Q: The target is sugar fermentation stimulation protein B: MESKLIDWHPADIIAGLRKKGTSMAAESRRNGLSSSTQANALTRPWPKGELIIAKALGTEPWVIWPSRYHDPRTHEFIDRTRLMRARNKDKQNVE

The starting binder is this nanobody: QVQLVETGGGLVQPGGSLRLSCTASGFDDKSMLERWVRQAPGKGLEWLSGIWISNDIRTYADSVKGRFTISRDNAKNTLYLQMNSLQPDDTAVYFCAATMRHIRIMRPRLNNFEYWGQGTQVTVSS

In silico complex, binder last:
């Protein structure tokens, strides 16, 4: 059954990073961020941080967070990693 | 195409045990992360446990730690959930879920898919 769009649980994300020999803090530092910054991707949409985590895990951000990368009404795929350069004002107003 | 089929649900008395199985068909796909999730009557989905296939790293929700054990038989492509010390509030539909990489599909960025089984009912009552 393919109709459920459930993001990976943070425990599975953290465990996956640890087995790859890294951590949320290590990935923050590797990318020029403060040690605590990368954890923000676990709590809220942040396509750049999501791409960092996905790359470390060997997958794509929309695999880890399908709810963040699909339109909630139509279920069409939205690559939010490309939209962040243009600043997504529609998302700011929809909430 | 890929299907996940859960078996092993049923009616059990409090304190009892069940082992759930989840068998994947469509063996062209490579599973990365498999999970058990449940939904009690009138409630939302509750994540229970996960297993990273290549590394055999296992995770558990606090509510089931020590009572439930996730495992996998890679030769049979089957995921298990051993549930011990079951109580009435464990009554739910139990789902397995898998994130799979489609090995045969050479499409950019959309070659990973999330699959869910139909669920199996577990009822714990005296």
């Amino acid at each position: 059954m393919e109709s459920k769009l459930i993001d990976w649980h943070p425990a599975d994300i953290i465990a996956g990073l640890r087995k790859k020999g890294t951590s949320m803090a290590a990935e923050s530092r590797r990318n020029g961020l403060s040690s605590s910054t990368q954890a923000n991707a676990l709590t809220r949409p942040w396509p750049k941080g999501e791409l960092i985590i996905a790359k470390a895990l060997g997958t794509e951000p929309w695999v880890i967070w399908p709810s963040r990368y699909h339109d909630p009404r139509t279920h069409e795929f939205i690559d939010r990693t490309r939209l962040m350069r243009a600043r997504n004002k529609d998302k700011q107003n929809v909430e | 195409q890929v299907q996940l089929v859960e078996t092993g649900g049923g009616l059990v008395q409090p304190g009892g045990s069940l082992r759930l199985s989840c068998t994947a068909s469509g063996f062209d796909d490579k599973s990365m992360l498999e999970r058990w999730v449940r939904q009690a009557p009138g409630k939302g989905l509750e994540w229970l446990s996960g297993i990273w296939i290549s590394n055999d790293i296992r995770t558990y929700a606090d509510s089931v730690k020590g009572r439930f054990t996730i495992s996998r038989d890679n030769a049979k492509n089957t995921l298990y959930l051993q549930m011990n010390s079951l109580q009435p509030d464990d009554t739910a539909v139990y789902f397995c879920a898998a994130t799979m990489r489609h090995i045969r599909i050479m499409r950019p960025r959309l070659n990973n898919f999330e699959y869910w089984g139909q669920g199996t009912q577990v009822t714990v009552s005296s």

A: Every structure and outcome here is computed, so each is a plausible estimate rather than a measurement.

Q: Numbering sequentially along each chain, the first variant has binder swaps W52->T, T59->K and T99->V. W52 lies against target W8, D12 and G16. Binder T59 hydrogen-bonds to target D12, and T99 to target W8. Is association less stable?

A: Yes, it is predicted to be far less stable, with no reliable pose. Losing a large ring and two hydroxyls could explain this, but their effects are inseparable.

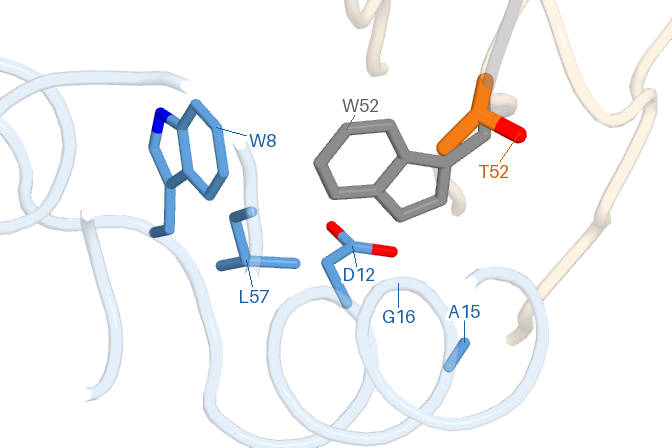
W52->T on the baseline pose near target W8, D12 and G16, with the old side chain gray, the new orange and target residues blue. Dashes in these pictures mark polar contacts in a single prediction; a bond that most other predictions lack is treated as absent in the text.

Q: In CDR3, R109 forms a salt bridge with target E60 and a backbone hydrogen bond to W62, while L110 touches target F77. Does binding rise after R109->P and L110->F?

A: No, predicted binding falls sharply, and the binder's placement is uncertain. Proline removes the charge and constrains the backbone, possibly distorting the loop.

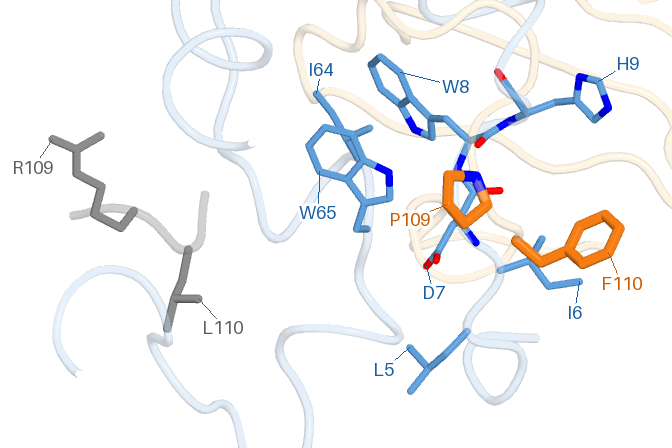
R109->P and L110->F on the baseline pose, with target I6, W8 and W65.

Q: Binder L33 touches target W8 and D12, and binder T59 touches target A11 and D12. Does the variant with L33->V and T59->A retain less affinity than the baseline?

A: Yes, far less is expected, and no clear pose emerges. Both side chains shrink, and alanine cannot supply the hydroxyl that target D12 probably favors.

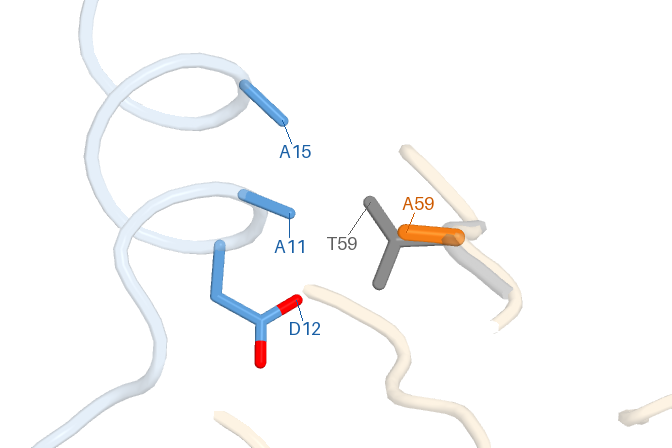
T59->A on the baseline pose, with target A11, D12 and A15.

Q: Do T99->L, at target W8, and R109->P, at target E60 and W62, destabilize the association?

A: Yes, greatly in the prediction, leaving no trustworthy contacts. Proline is again a suspect, though leucine also gives up threonine's hydrogen bond.

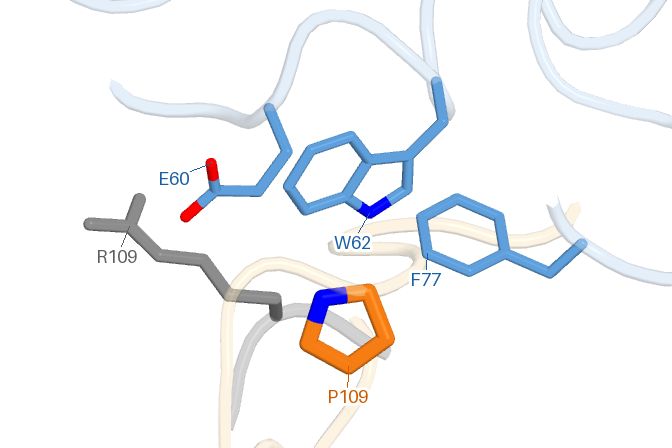
R109->P on the baseline pose, with target E60, W62 and F77.

Q: L33 rests on target W8 and D12, and E114 grazes target K4. Does binding rise with L33->Y and E114->N?

A: No, computed binding drops steeply, without a settled pose. Tyrosine may be too bulky here, though its effect is not isolated.

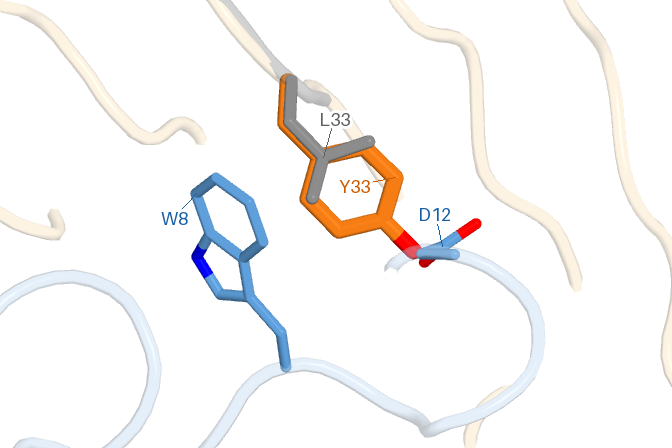
L33->Y on the baseline pose, with target W8 and D12.

Q: M32 contacts target W8 and T59, and its neighbor L33 shares that tryptophan. Do M32->L and L33->F leave less affinity?

A: Yes, predicted affinity is lower, and the pose is unreliable. Added branching and a rigid ring may fit poorly around target W8.

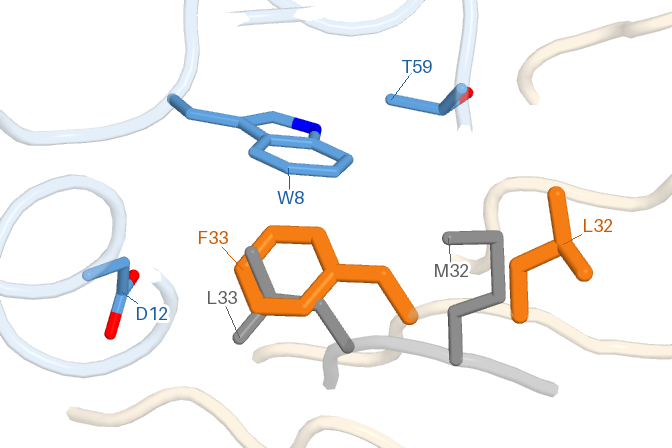
L33->F and M32->L, with target W8, D12 and T59.

Q: Is association less stable with L33->H, at target W8 and D12, and R109->G, at target E60 and W62?

A: Yes, modelled stability declines, with no dependable placement. Histidine's polarity or the loss of arginine's salt bridge could be responsible.

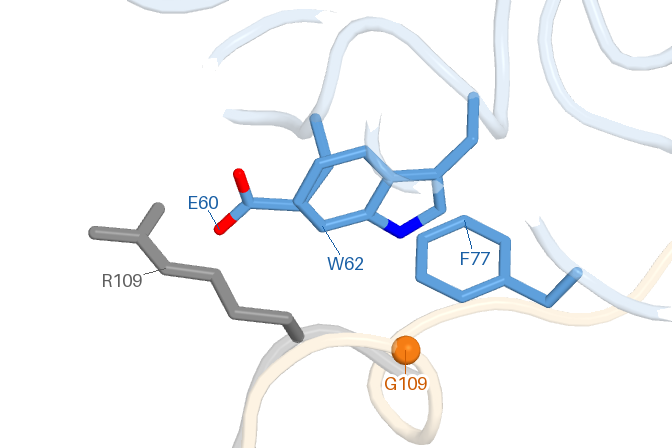
R109->G on the baseline pose, with target E60, W62 and F77.

Q: L110 touches target F77, while F113 has no lasting contact. Does binding rise after L110->F and F113->Y?

A: Yes, predicted binding rises, and this becomes the baseline. Y113 meets target V63 and W52 gains target A15, although F110 finds no steady partner and R109 loses target W62. The tyrosine's packing may help, but neither swap alone can be credited.

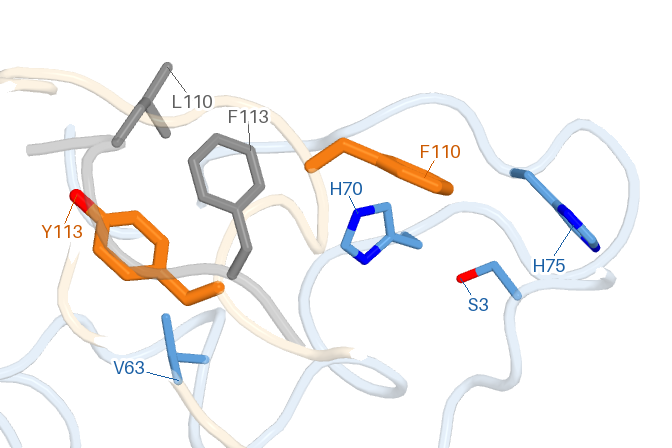
L110->F and F113->Y, with target V63, H70 and H75.

Q: G50 brushes target D12, N55 contacts target K19, and F110 lacks a steady partner. Do G50->K, N55->W and F110->H leave less affinity?

A: Yes, far less is predicted, with no convincing pose. The much larger CDR2 side chains may crowd the target's helix.

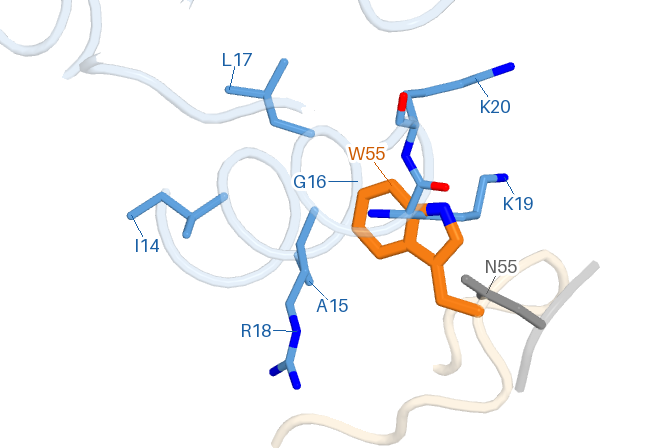
N55->W on the baseline pose, with target A15, R18 and K19.

Q: Binder I57 leans on target K19. Does I57->L, with F110->Y at that unengaged position, make association less stable?

A: Yes, computed stability falls. The leucine meets target A15 instead, Y110 stays unengaged, and M32 loses target W8. Isoleucine's shape may suit this helix better.

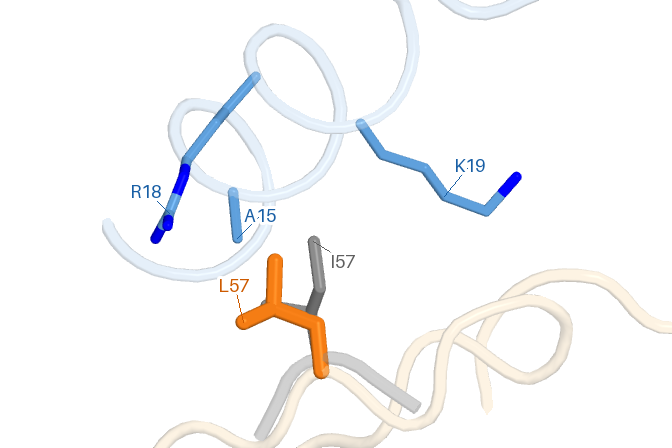
I57->L, with target A15, R18 and K19.

Q: W52 now spans target W8, D12, A15, G16 and K19, while R107 has no regular contact. Does binding rise with W52->S and R107->G?

A: No, it is expected to fall greatly, and the pose is unresolved. Serine probably cannot replace tryptophan's broad surface.

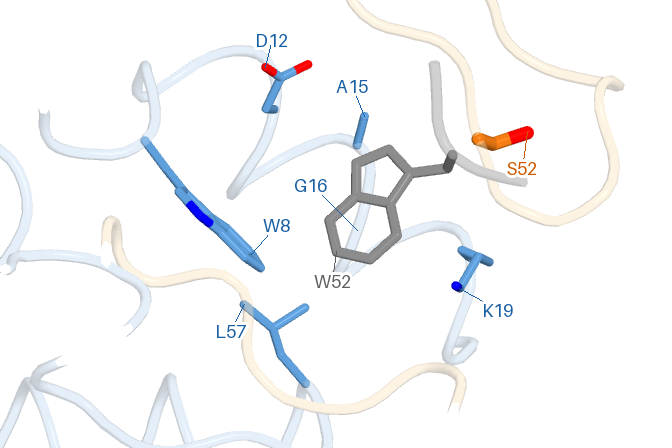
W52->S on the baseline pose, with target W8, D12 and K19.

Q: S54 hydrogen-bonds to target K19, and R109 now rests on target F77. Does the variant with S54->G and R109->P retain less affinity?

A: Yes, much less in the prediction, with no reliable contacts. Proline's recurrence suggests that the loop tolerates it poorly, although it always has a companion swap.

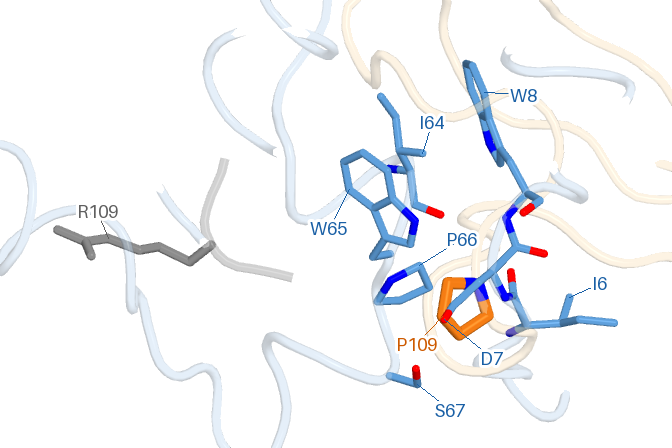
R109->P on the baseline pose, with target W8, W65 and P66.

Q: W52 hydrogen-bonds to target D12's backbone, and N55 touches target K19. Do W52->I and N55->R destabilize the association?

A: Yes, modelled stability drops sharply, leaving placement uncertain. Isoleucine lacks the ring and its hydrogen-bond donor, and arginine may repel target K19.

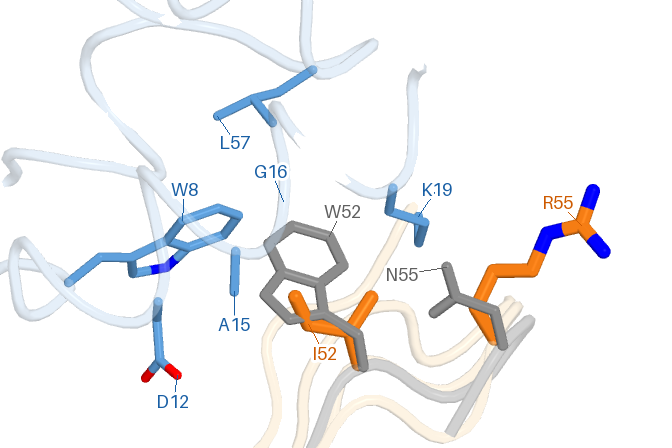
W52->I and N55->R on the baseline pose, with target W8, D12 and K19.

Q: M32 contacts target W8, G50 skims target D12, and R101 sits near the similarly charged target K20. Does binding rise after M32->I, G50->Y and R101->M?

A: No, predicted binding falls heavily, without a clear pose. Crowding at binder position 50 may outweigh any relief from repulsion.

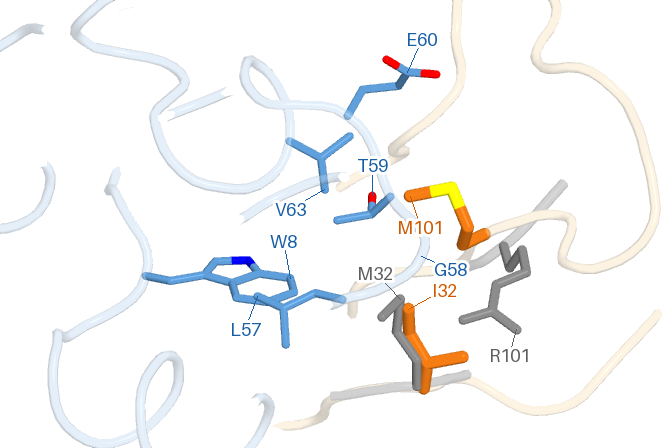
M32->I and R101->M on the baseline pose, with target W8, T59 and E60.

Q: W52 covers the helix around target D12, and N111 lightly touches target K4 and W62. Do W52->D and N111->I leave less affinity?

A: Yes, far less is computed, and no pose is dependable. Aspartate removes the ring and may repel target D12.

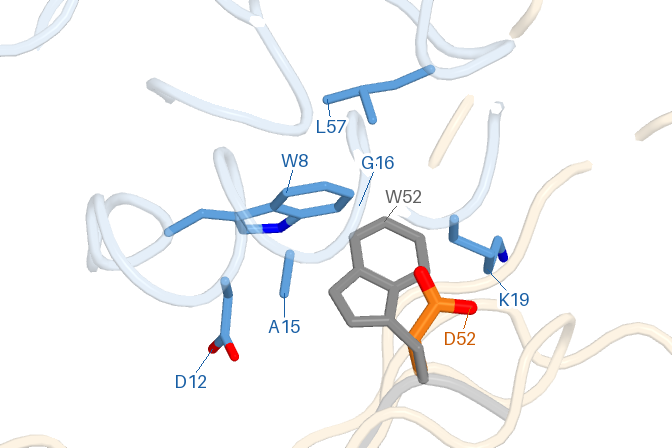
W52->D on the baseline pose, with target W8, D12 and A15.

Q: F110 has no steady partner, and E114 grazes target I6, W8 and V63. Do F110->R and E114->Q make association less stable?

A: No, it is predicted to become more stable, and both swaps join the baseline. R110 stays unengaged, but Q114 meets target L5 and hydrogen-bonds to target I6's backbone. W116 gains a hydrogen bond to target K4's backbone. Glutamine's neutral amide may suit this stretch better than a carboxylate.

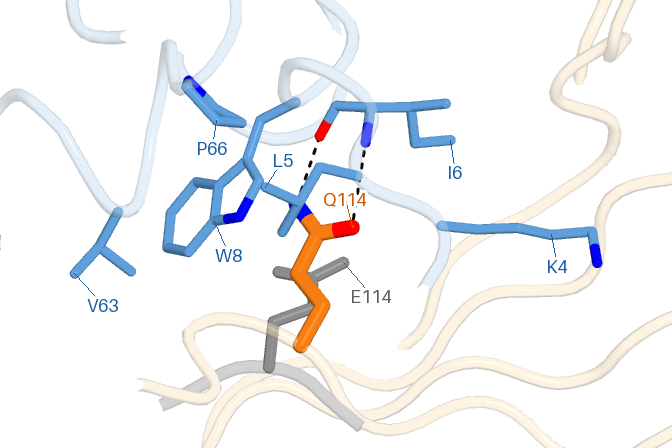
E114->Q, with target K4, L5 and I6.

Q: L33 contacts target W8 and D12. Y113 now lies against target W62, V63 and P66 and hydrogen-bonds to target H70. Does binding rise with L33->I and Y113->N?

A: No, predicted binding stays about flat, so the baseline stands. I33 keeps leucine's partners, but N113 only grazes target V63, and some packing on target I6 and D12 disappears elsewhere. The contacts don't explain why this costs so little.

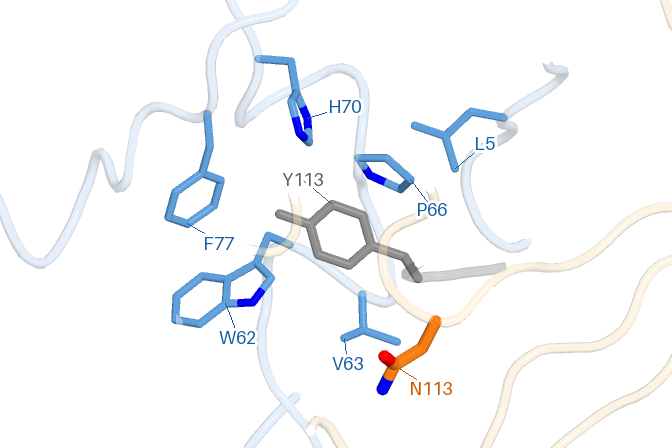
Y113->N, with target W62, V63, P66 and H70.

Q: Binder D28, I53 and R110 all lack lasting target contacts. Do D28->W, I53->Y and R110->Y leave less affinity?

A: No, the variant is predicted to hold more and becomes the baseline. Y110 nestles against target L5, H70 and H75, Y53 brushes target K19, and W28 stays unengaged. D56 gains a salt bridge to target K19 as N55 loses contact, and I57 gains target A15. Either the new aromatic packing or the CDR2 adjustments could contribute.

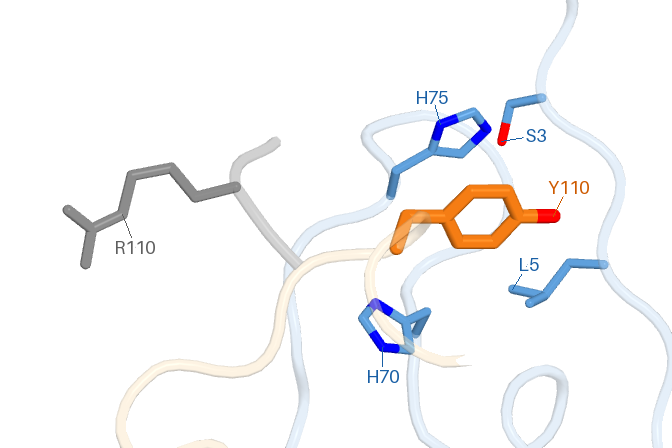
R110->Y, with target L5, H70 and H75.

Q: M32 touches target W8 and T59, T99 touches target W8, and Y113 contacts target L5, W62, V63, P66 and H70. Do M32->K, T99->L and Y113->F destabilize the association?

A: Yes, predicted stability is far lower. K32 hydrogen-bonds to target G58's backbone, L99 shifts to target V63, and F113 disengages. R109 regains target E60, but P108 loses target W62 and F77. Lost packing on target W8 and a rearranged CDR3 are plausible causes.

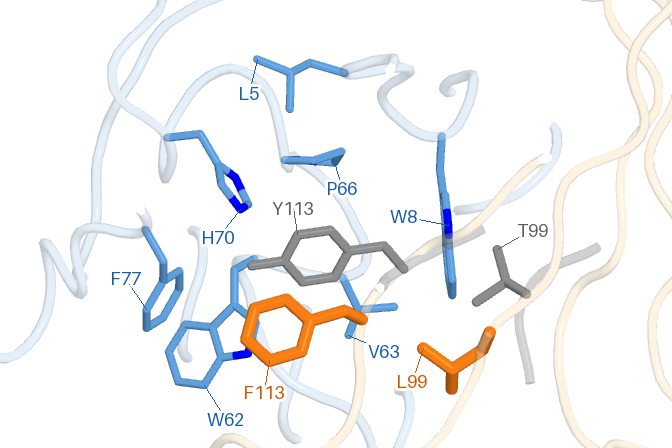
Y113->F and T99->L, with target W8, V63 and H70.

Q: Which design is best overall?

A: The one carrying D28->W, I53->Y, L110->Y, F113->Y and E114->Q is predicted to bind far better than the start, with a confidently modelled interface. Its sequence is: QVQLVETGGGLVQPGGSLRLSCTASGFWDKSMLERWVRQAPGKGLEWLSGIWYSNDIRTYADSVKGRFTISRDNAKNTLYLQMNSLQPDDTAVYFCAATMRHIRIMRPRYNNYQYWGQGTQVTVSS

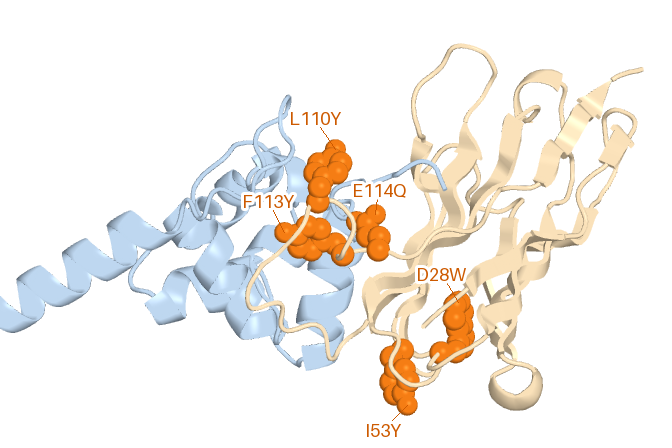
The final complex, with the target pale blue, the binder pale orange and side chains differing from the start as orange spheres.

Q: What does this target want from a binder?

A: The predictions favor close packing around target W8 and the A11–K19 helix. That means tryptophan at binder position 52, moderately sized nonpolar side chains like M32, L33 and I57, and compact T99. Binder W47 and T59 supply hydrogen bonds to target D12, and acidic D56 pairs with target K19.

Along target K4–I6, they favor neutral, polar Q114 beside the hydrophobic framework residues V37, L45, F95 and W116. Tyrosines at binder 110 and 113 cover the patch around target L5 and H70, though Y113 appears replaceable in one setting.

They disfavor replacing W52, enlarging G50, placing rings at 33 or proline at 109, and removing the binder's threonines at 59 and 99. Because the swaps come in groups, each of these preferences is an inference.